# A nanobody against the plasmid maintenance system killer protein

The nanobody covered a largely helical surface of the bacterial plasmid maintenance system killer protein. Two helical stretches formed most of the site, bordered by loops, the amino terminus and part of a strand.

Target sequence: MIENFKDRRLKRLYERADRSKIQADLVDKVERILARLEQALVIEDMDLPGYRLHSLKGDLKGFWSVSISGNWRVIFRFENGKARDVEMIDYH

Starting nanobody: EVQLLESGGGEVQPGGSLRLSCAASGFTFSTTAMSWYRQAPGKQREWVSVISVLGFADYAESVKGRFTISRDNAKNTLYLQMSSLRAEDTAVYYCARVYRGSDGRGAMSWGQGTLVTVKP

Predicted structure:
Amino acid sequence: MIENFKDRRLKRLYERADRSKIQADLVDKVERILARLEQALVIEDMDLPGYRLHSLKGDLKGFWSVSISGNWRVIFRFENGKARDVEMIDYH
Amino acid sequence: EVQLLESGGGEVQPGGSLRLSCAASGFTFSTTAMSWYRQAPGKQREWVSVISVLGFADYAESVKGRFTISRDNAKNTLYLQMSSLRAEDTAVYYCARVYRGSDGRGAMSWGQGTLVTVKP
Repeated sequence: MIENFKDRRLKRLYERADRSKIQADLVDKVERILARLEQALVIEDMDLPGYRLHSLKGDLKGFWSVSISGNWRVIFRFENGKARDVEMIDYH
Repeated sequence: EVQLLESGGGEVQPGGSLRLSCAASGFTFSTTAMSWYRQAPGKQREWVSVISVLGFADYAESVKGRFTISRDNAKNTLYLQMSSLRAEDTAVYYCARVYRGSDGRGAMSWGQGTLVTVKP
């Protein structure tokens, strides 16, 4: 379940269906990722084909990453069935 | 009391179609994300599809393009339109919701299920 968003673009999309702040070629995949993340009970629920689920290191230690397209990712913290600090980033 | 009552299952030939329904009560349906799961004989229950409160949907790869999840908040009803059915789709189909239990952790409520049988 999604507890909070760090990214206002994702918050507006998820709570208000406001697609206007996200690139058109990314927004459909972002919607699918958020719908799945809403129902995730354990992190393995996000281990779907094409998501490329993995944990991040360094300054982003404590975050998980799933792929949108190209270098774009949804990142989030996940603990006790709660997704927190949900954000989309262009990660090189 | 939370109730999830699945219906619409039955026998169908390969390539056929069925529409499953799930009547929901005992919680605020319109503010709850809903999902379908299925369990074939001798197998673990597996995720099929999810639909968010605002209607964002995703699907397991094995059903993508063949199944469509939808919801009618006025009727407190979740649907799964199944088409191009295959023998591998034979399973009991369950309607589900995620909720936060008394311990603060996420948990699932399930219906009783409806059997879909695709004849070989």

All structures and binding effects here were computed rather than measured, and they may be mistaken. Residues are numbered sequentially along each chain, without an antibody numbering scheme. Each variant was compared with its parent, the best design up to that point.

## CDR1 and CDR2 along the helices

Glutamine in place of Ser35, in CDR1, yielded a much looser predicted binder. The serine had formed a hydrogen bond with target Gln39, whereas the variant could not be placed reliably on the target. Glutamine can also form hydrogen bonds, but it was probably too long for this spacing. Ser35 stayed.

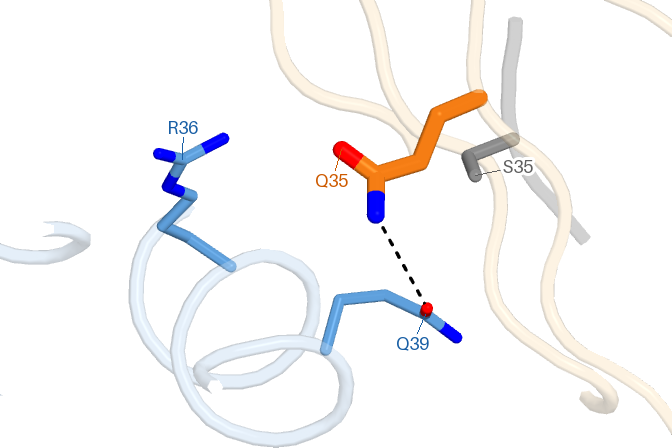
Glutamine (orange) in place of binder Ser35 (gray), with target Arg36 and Gln39 (blue). These views use one predicted model apiece and draw its polar contacts as dashes; the text goes by what most predictions agree on, which may be fewer bonds.

The affinity prediction marked arginine in place of Leu54, in CDR2, as a loss. Leucine had rested against target Glu15, Arg16 and Ala17, where a helix gives way to a loop. No dependable complex emerged for arginine, although repulsion from target Arg16 may have outweighed any attraction to Glu15. Leucine was kept.

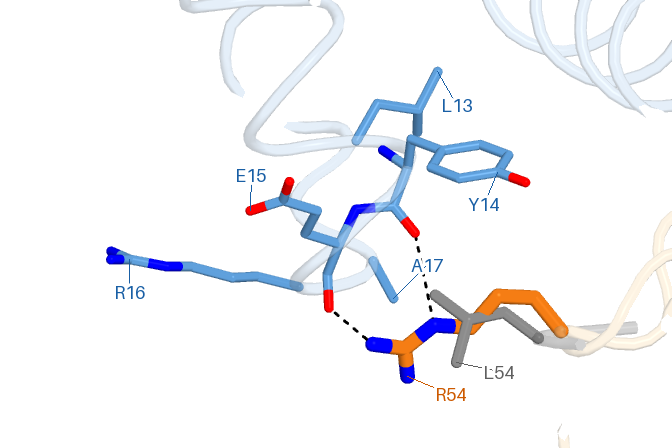
Arginine in place of binder Leu54, with target residues Leu13 through Ala17.

The variant with histidine in place of Phe56, also in CDR2, was expected to bind far less tightly than the parent. The phenyl ring had lain against target Leu13, Tyr14 and Glu31, bridging both helical stretches. The variant's binding mode was uncertain, but a smaller, more polar ring plausibly suited this partly nonpolar patch less well.

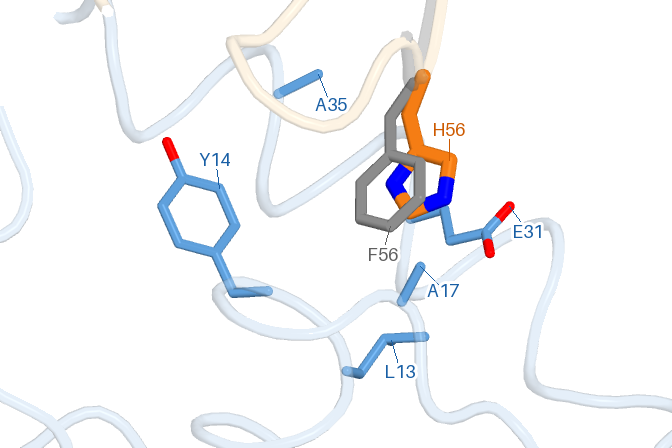
Histidine in place of binder Phe56, laid onto the parent's pose, with target Leu13, Tyr14 and Glu31.

With serine in place of Ala33, in CDR1, the target was predicted to be held more tightly. Alanine had touched target Glu38 and Gln39 and made a backbone hydrogen bond to Gln39. Serine kept that bond and added one to the same residue through its hydroxyl, which probably explained the gain. This variant became the parent.

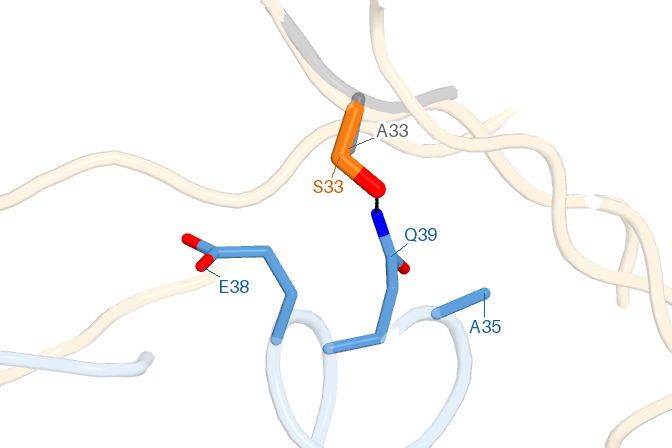
Serine in place of binder Ala33, with target Ala35, Glu38 and Gln39.

Predicted affinity went up with isoleucine in place of Ala57, in CDR2. Alanine had only grazed target Arg32, and isoleucine made similarly faint contact with target Arg32 and Ala35. These contacts did not explain the improvement. Ile57 was carried forward alongside Ser33.

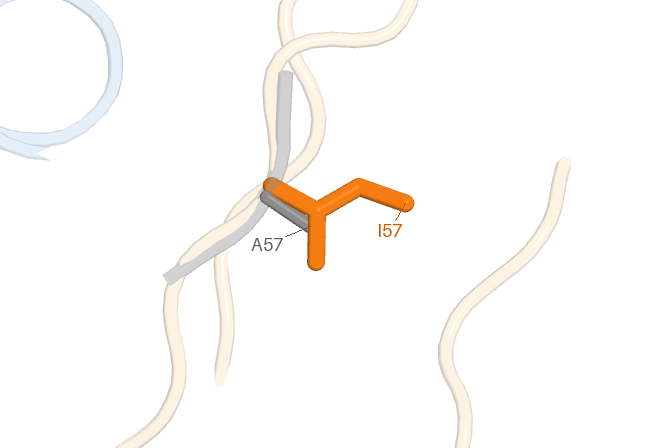
Isoleucine in place of binder Ala57, with no target residue close enough to be drawn.

## Around target Gln39

Tyrosine in place of Val50, in CDR2, gave a far looser binder in the prediction. Valine had fitted against target Ala35 and Gln39, and the variant had no trustworthy bound arrangement. A large phenolic ring probably could not occupy a space suited to a compact nonpolar side chain. The parent was retained.

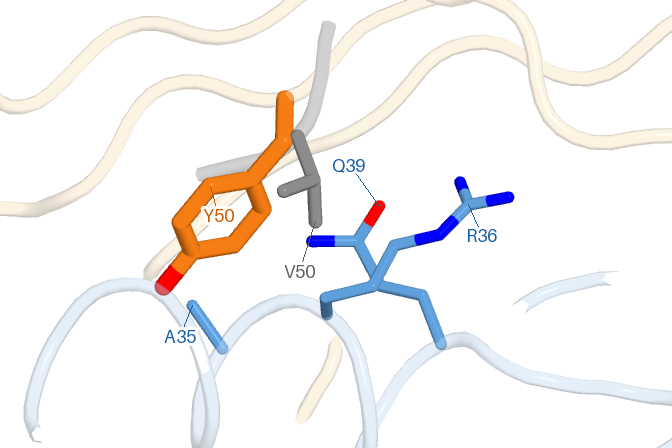
Tyrosine in place of binder Val50, with target Ala35, Arg36 and Gln39.

Lysine in place of Ser35, in CDR1, registered a large drop in computed affinity. In this parent, serine both touched target Gln39 and hydrogen-bonded to it, while the lysine variant could not be positioned with confidence. As with glutamine, length was a likely obstacle, and a positive charge near target Arg36 may have added to it.

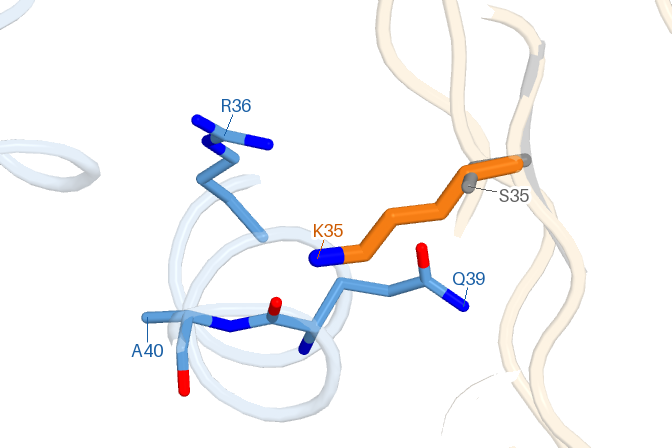
Lysine in place of binder Ser35, laid onto the parent's pose, with target Arg36, Gln39 and Ala40.

The variant with isoleucine in place of Val98, in CDR3, was predicted to bind much less tightly than the parent. Valine had sat against target Met1 and Gln39; the isoleucine's contacts could not be established. Since the replacement added only a methylene group and stayed nonpolar, the result suggested very little spare room.

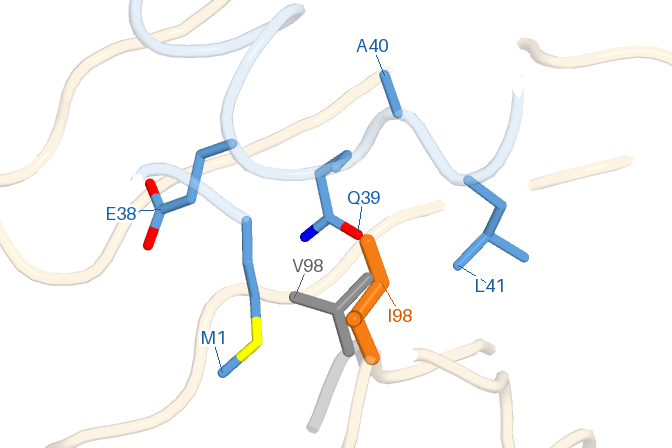
Isoleucine in place of binder Val98, with target Met1 and Glu38 through Leu41.

With asparagine in place of Val50, the modelled hold on the target was far weaker. The nanobody adopted a different pose, in which Asn50 hydrogen-bonded to target Glu15 and the valine's contacts with target Ala35 and Gln39 were gone. Asparagine is close to valine in size, so this result and the tyrosine one together implied a need for both compactness and nonpolar character. Val50 remained.

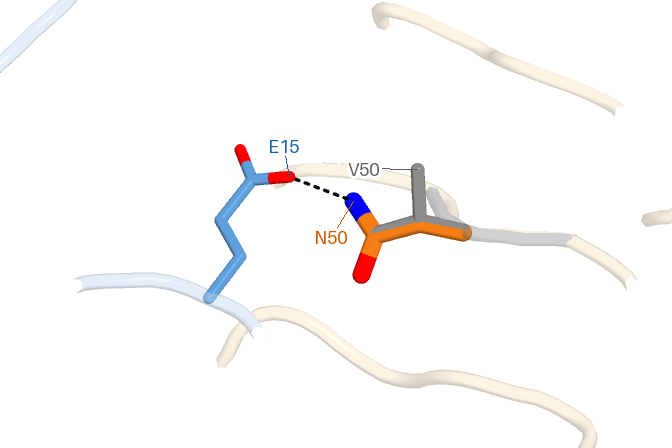
Asparagine in place of binder Val50, with the parent laid onto the variant's pose and target Glu15 drawn.

## The strand and the helical patch

Glutamate in place of Arg100, in CDR3, yielded a tighter predicted binder. Arginine had formed a salt bridge with target Glu3 but lay close to the like charge of Lys82, on the target's strand. Glutamate formed a salt bridge with Lys82 and nestled against both it and target Met1. Turning repulsion into attraction apparently outweighed the lost Glu3 pairing. Glu100 joined Ser33 and Ile57 in the parent.

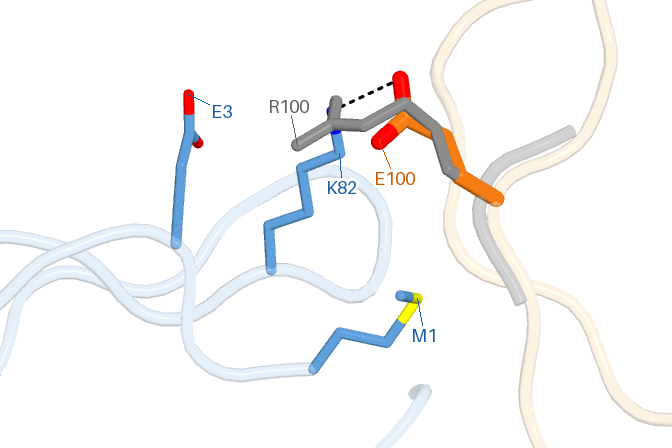
Glutamate in place of binder Arg100, with target Met1, Glu3 and Lys82.

The affinity prediction flagged valine in place of Ser52, in CDR2, as sharply down. Serine had touched target Tyr14, whereas valine met target Ala35 and Glu38. Elsewhere, binder Ser33 lost a hydrogen bond to target Gln39, binder Trp47 lost contact with target Leu48, and binder Asp58 lost its hydrogen bond to target Tyr51. The branched side chain seemed to gain local contact by disturbing the wider fit, and it was not kept.

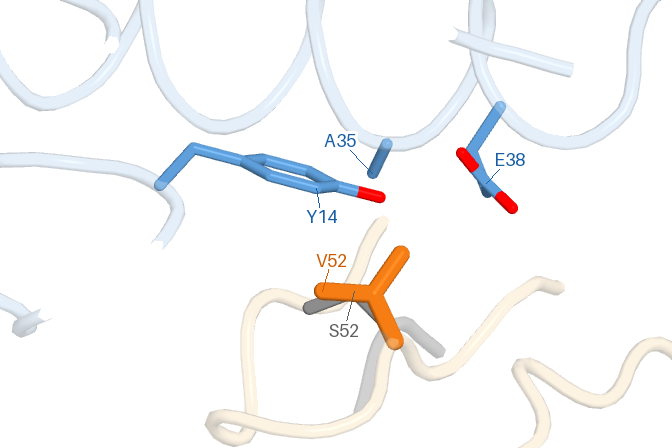
Valine in place of binder Ser52, with target Tyr14, Ala35 and Glu38.

The variant with lysine in place of Phe56 was expected to bind much more weakly than the parent. The ring had still spanned target Leu13, Tyr14 and Glu31, and no credible pose was found for lysine. Although lysine could in principle pair with Glu31, this result and the histidine one both pointed to a preference for a broad nonpolar surface.

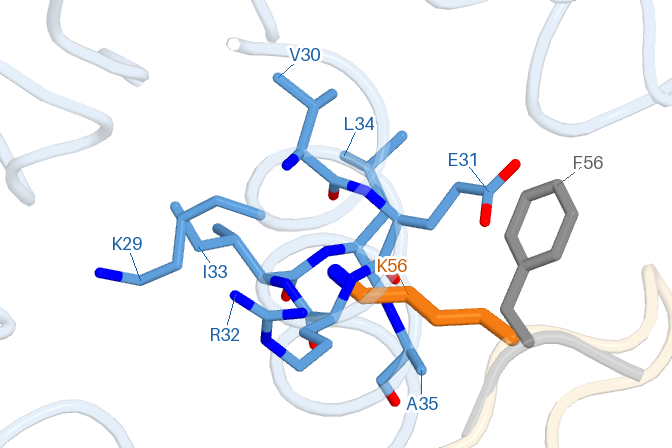
Lysine in place of binder Phe56, laid onto the parent's pose, with target residues Lys29 through Ala35.

## CDR3 beside target Asn80 and Lys82, and the helical face

With serine in place of Gly104, in CDR3, the target was predicted to be held far more weakly. Glycine had made a backbone hydrogen bond with target Lys82, and the variant's placement was unresolved. Glycine fits tight spaces and allows backbone angles that other residues resist, so even a small side chain may have distorted the loop.

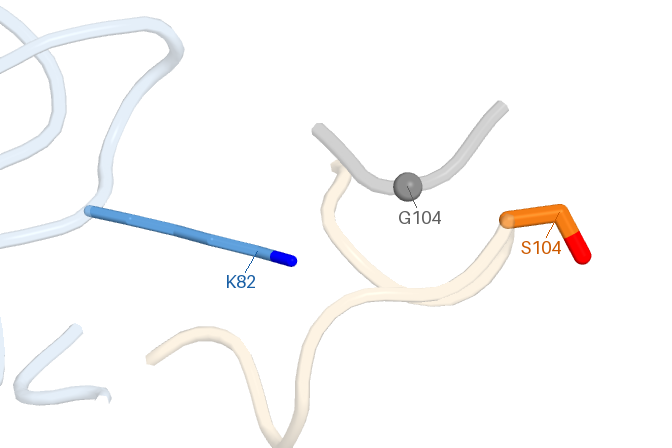
Serine in place of binder Gly104, laid onto the parent's pose, with target Lys82.

Predicted affinity stayed about the same with lysine in place of Arg105, in CDR3. Arginine had leaned on Asn80, in a target loop, and hydrogen-bonded to it. Lysine kept the contact without the bond, suggesting that this bond contributed little. The parent kept its arginine.

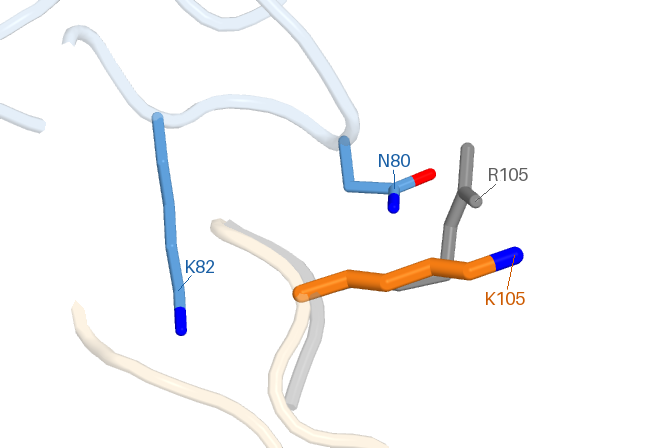
Lysine in place of binder Arg105, with target Asn80 and Lys82.

Aspartate in place of Gly104 produced a much looser binder in the modelling. Glycine's backbone had bonded to target Lys82, but no reliable contacts could be assigned to aspartate. An acid might have paired with that lysine, yet the outcome resembled that for serine, consistent with a limit on space or backbone shape.

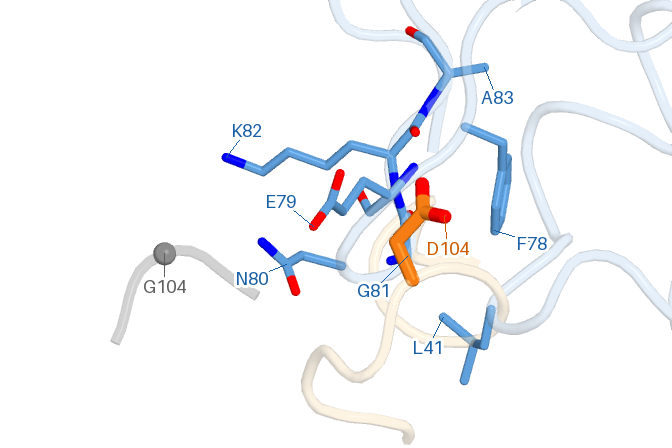
Aspartate in place of binder Gly104, laid onto the parent's pose, with target Leu41 and Phe78 through Ala83.

Lysine in place of Ser35, now in the parent carrying Glu100, again registered a steep fall in computed affinity. The replacement removed a serine that touched and hydrogen-bonded to target Gln39, and it left the bound orientation in doubt. The altered charge in CDR3 had apparently made this CDR1 position no more tolerant of lysine.

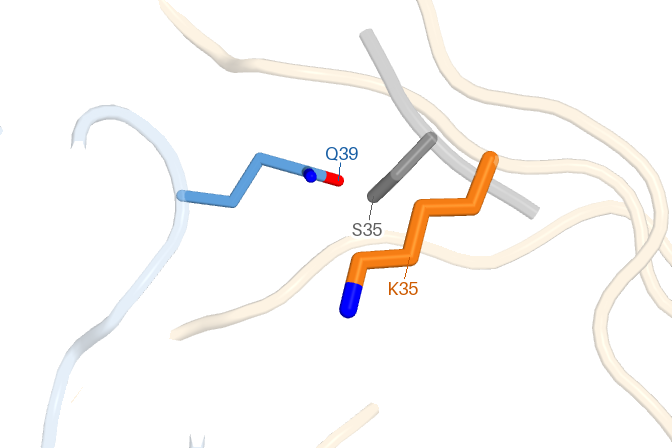
Lysine in place of binder Ser35, with target Gln39.

The variant with tyrosine in place of Gly104 was predicted to bind far less tightly than the parent. It gave no convincing complex in which to look for glycine's backbone bond to target Lys82. Small polar, acidic and aromatic replacements had all fared badly, which suggested that the absence of a side chain was what mattered.

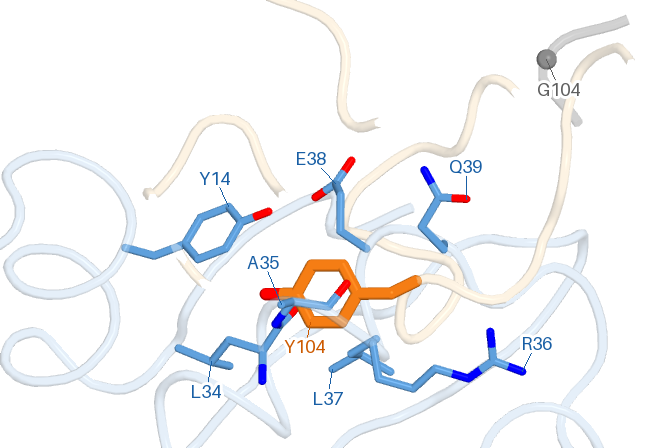
Tyrosine in place of binder Gly104, laid onto the parent's pose, with target Tyr14 and Leu34 through Gln39.

With leucine in place of Ile57, in CDR2, the target was expected to be held about equally tightly. Both isomers merely brushed target Arg32 and Ala35. The hydrogen bond from binder Asp58 to target Tyr51 disappeared without an evident net cost. The branching of the side chain seemed to matter little here, and Ile57 stayed.

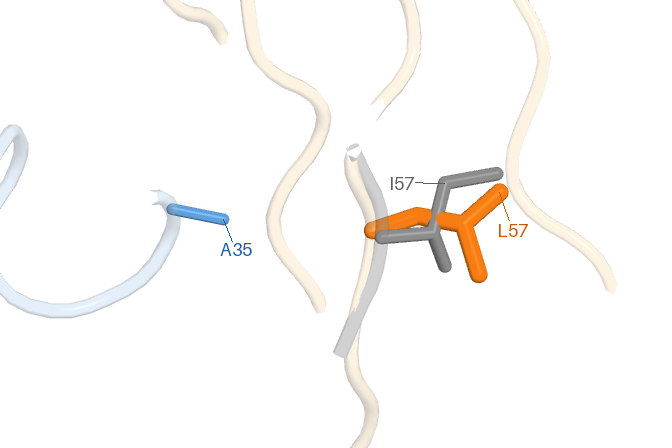
Leucine in place of binder Ile57, with target Ala35.

## The whole interface

The best design of the series carried serine in place of Ala33, isoleucine in place of Ala57 and glutamate in place of Arg100. Its predicted binding was far better than that of the starting nanobody, and its interface was modelled with confidence.

Final nanobody: EVQLLESGGGEVQPGGSLRLSCAASGFTFSTTSMSWYRQAPGKQREWVSVISVLGFIDYAESVKGRFTISRDNAKNTLYLQMSSLRAEDTAVYYCARVYEGSDGRGAMSWGQGTLVTVKP

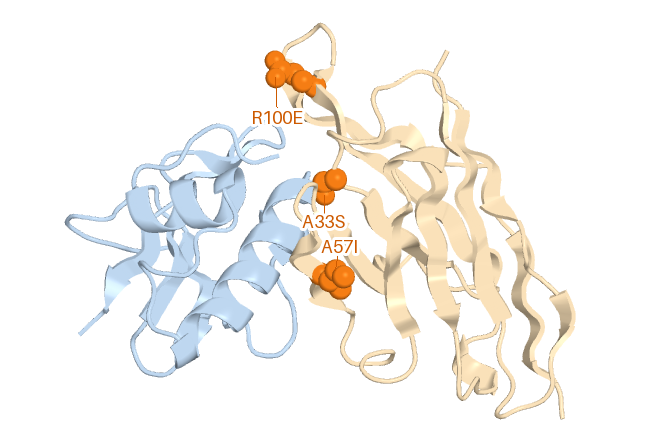
The final complex, with the target in pale blue, the binder in pale orange and the side chains that differ from the start as orange spheres.

The predictions favored a binder that surrounded target Gln39 with small side chains: hydrogen-bonding serines at binder positions 33 and 35, and compact nonpolar valines at 50 and 98. Longer residues at 35, a bulky or polar one at 50 and even isoleucine at 98 were strongly disfavored.

In CDR2, they favored nonpolar Phe56 and Leu54 against the target stretch from Leu13 to Ala17, over the polar or positively charged alternatives tried. Serine was preferred to valine at binder position 52. Isoleucine did better than alanine at 57 and leucine served about as well, for reasons the contacts left open. In the framework, binder Tyr37 hydrogen-bonded to target Arg36 and binder Trp47 lay against target Arg36 and Leu48, but neither position was varied.

In CDR3, the predictions favored an acidic side chain at binder position 100, facing target Lys82, and glycine at 104, while 105 accepted arginine or lysine. Across the site, they argued against added bulk around target Gln39, a positive charge facing target Lys82 and giving binder position 104 a side chain.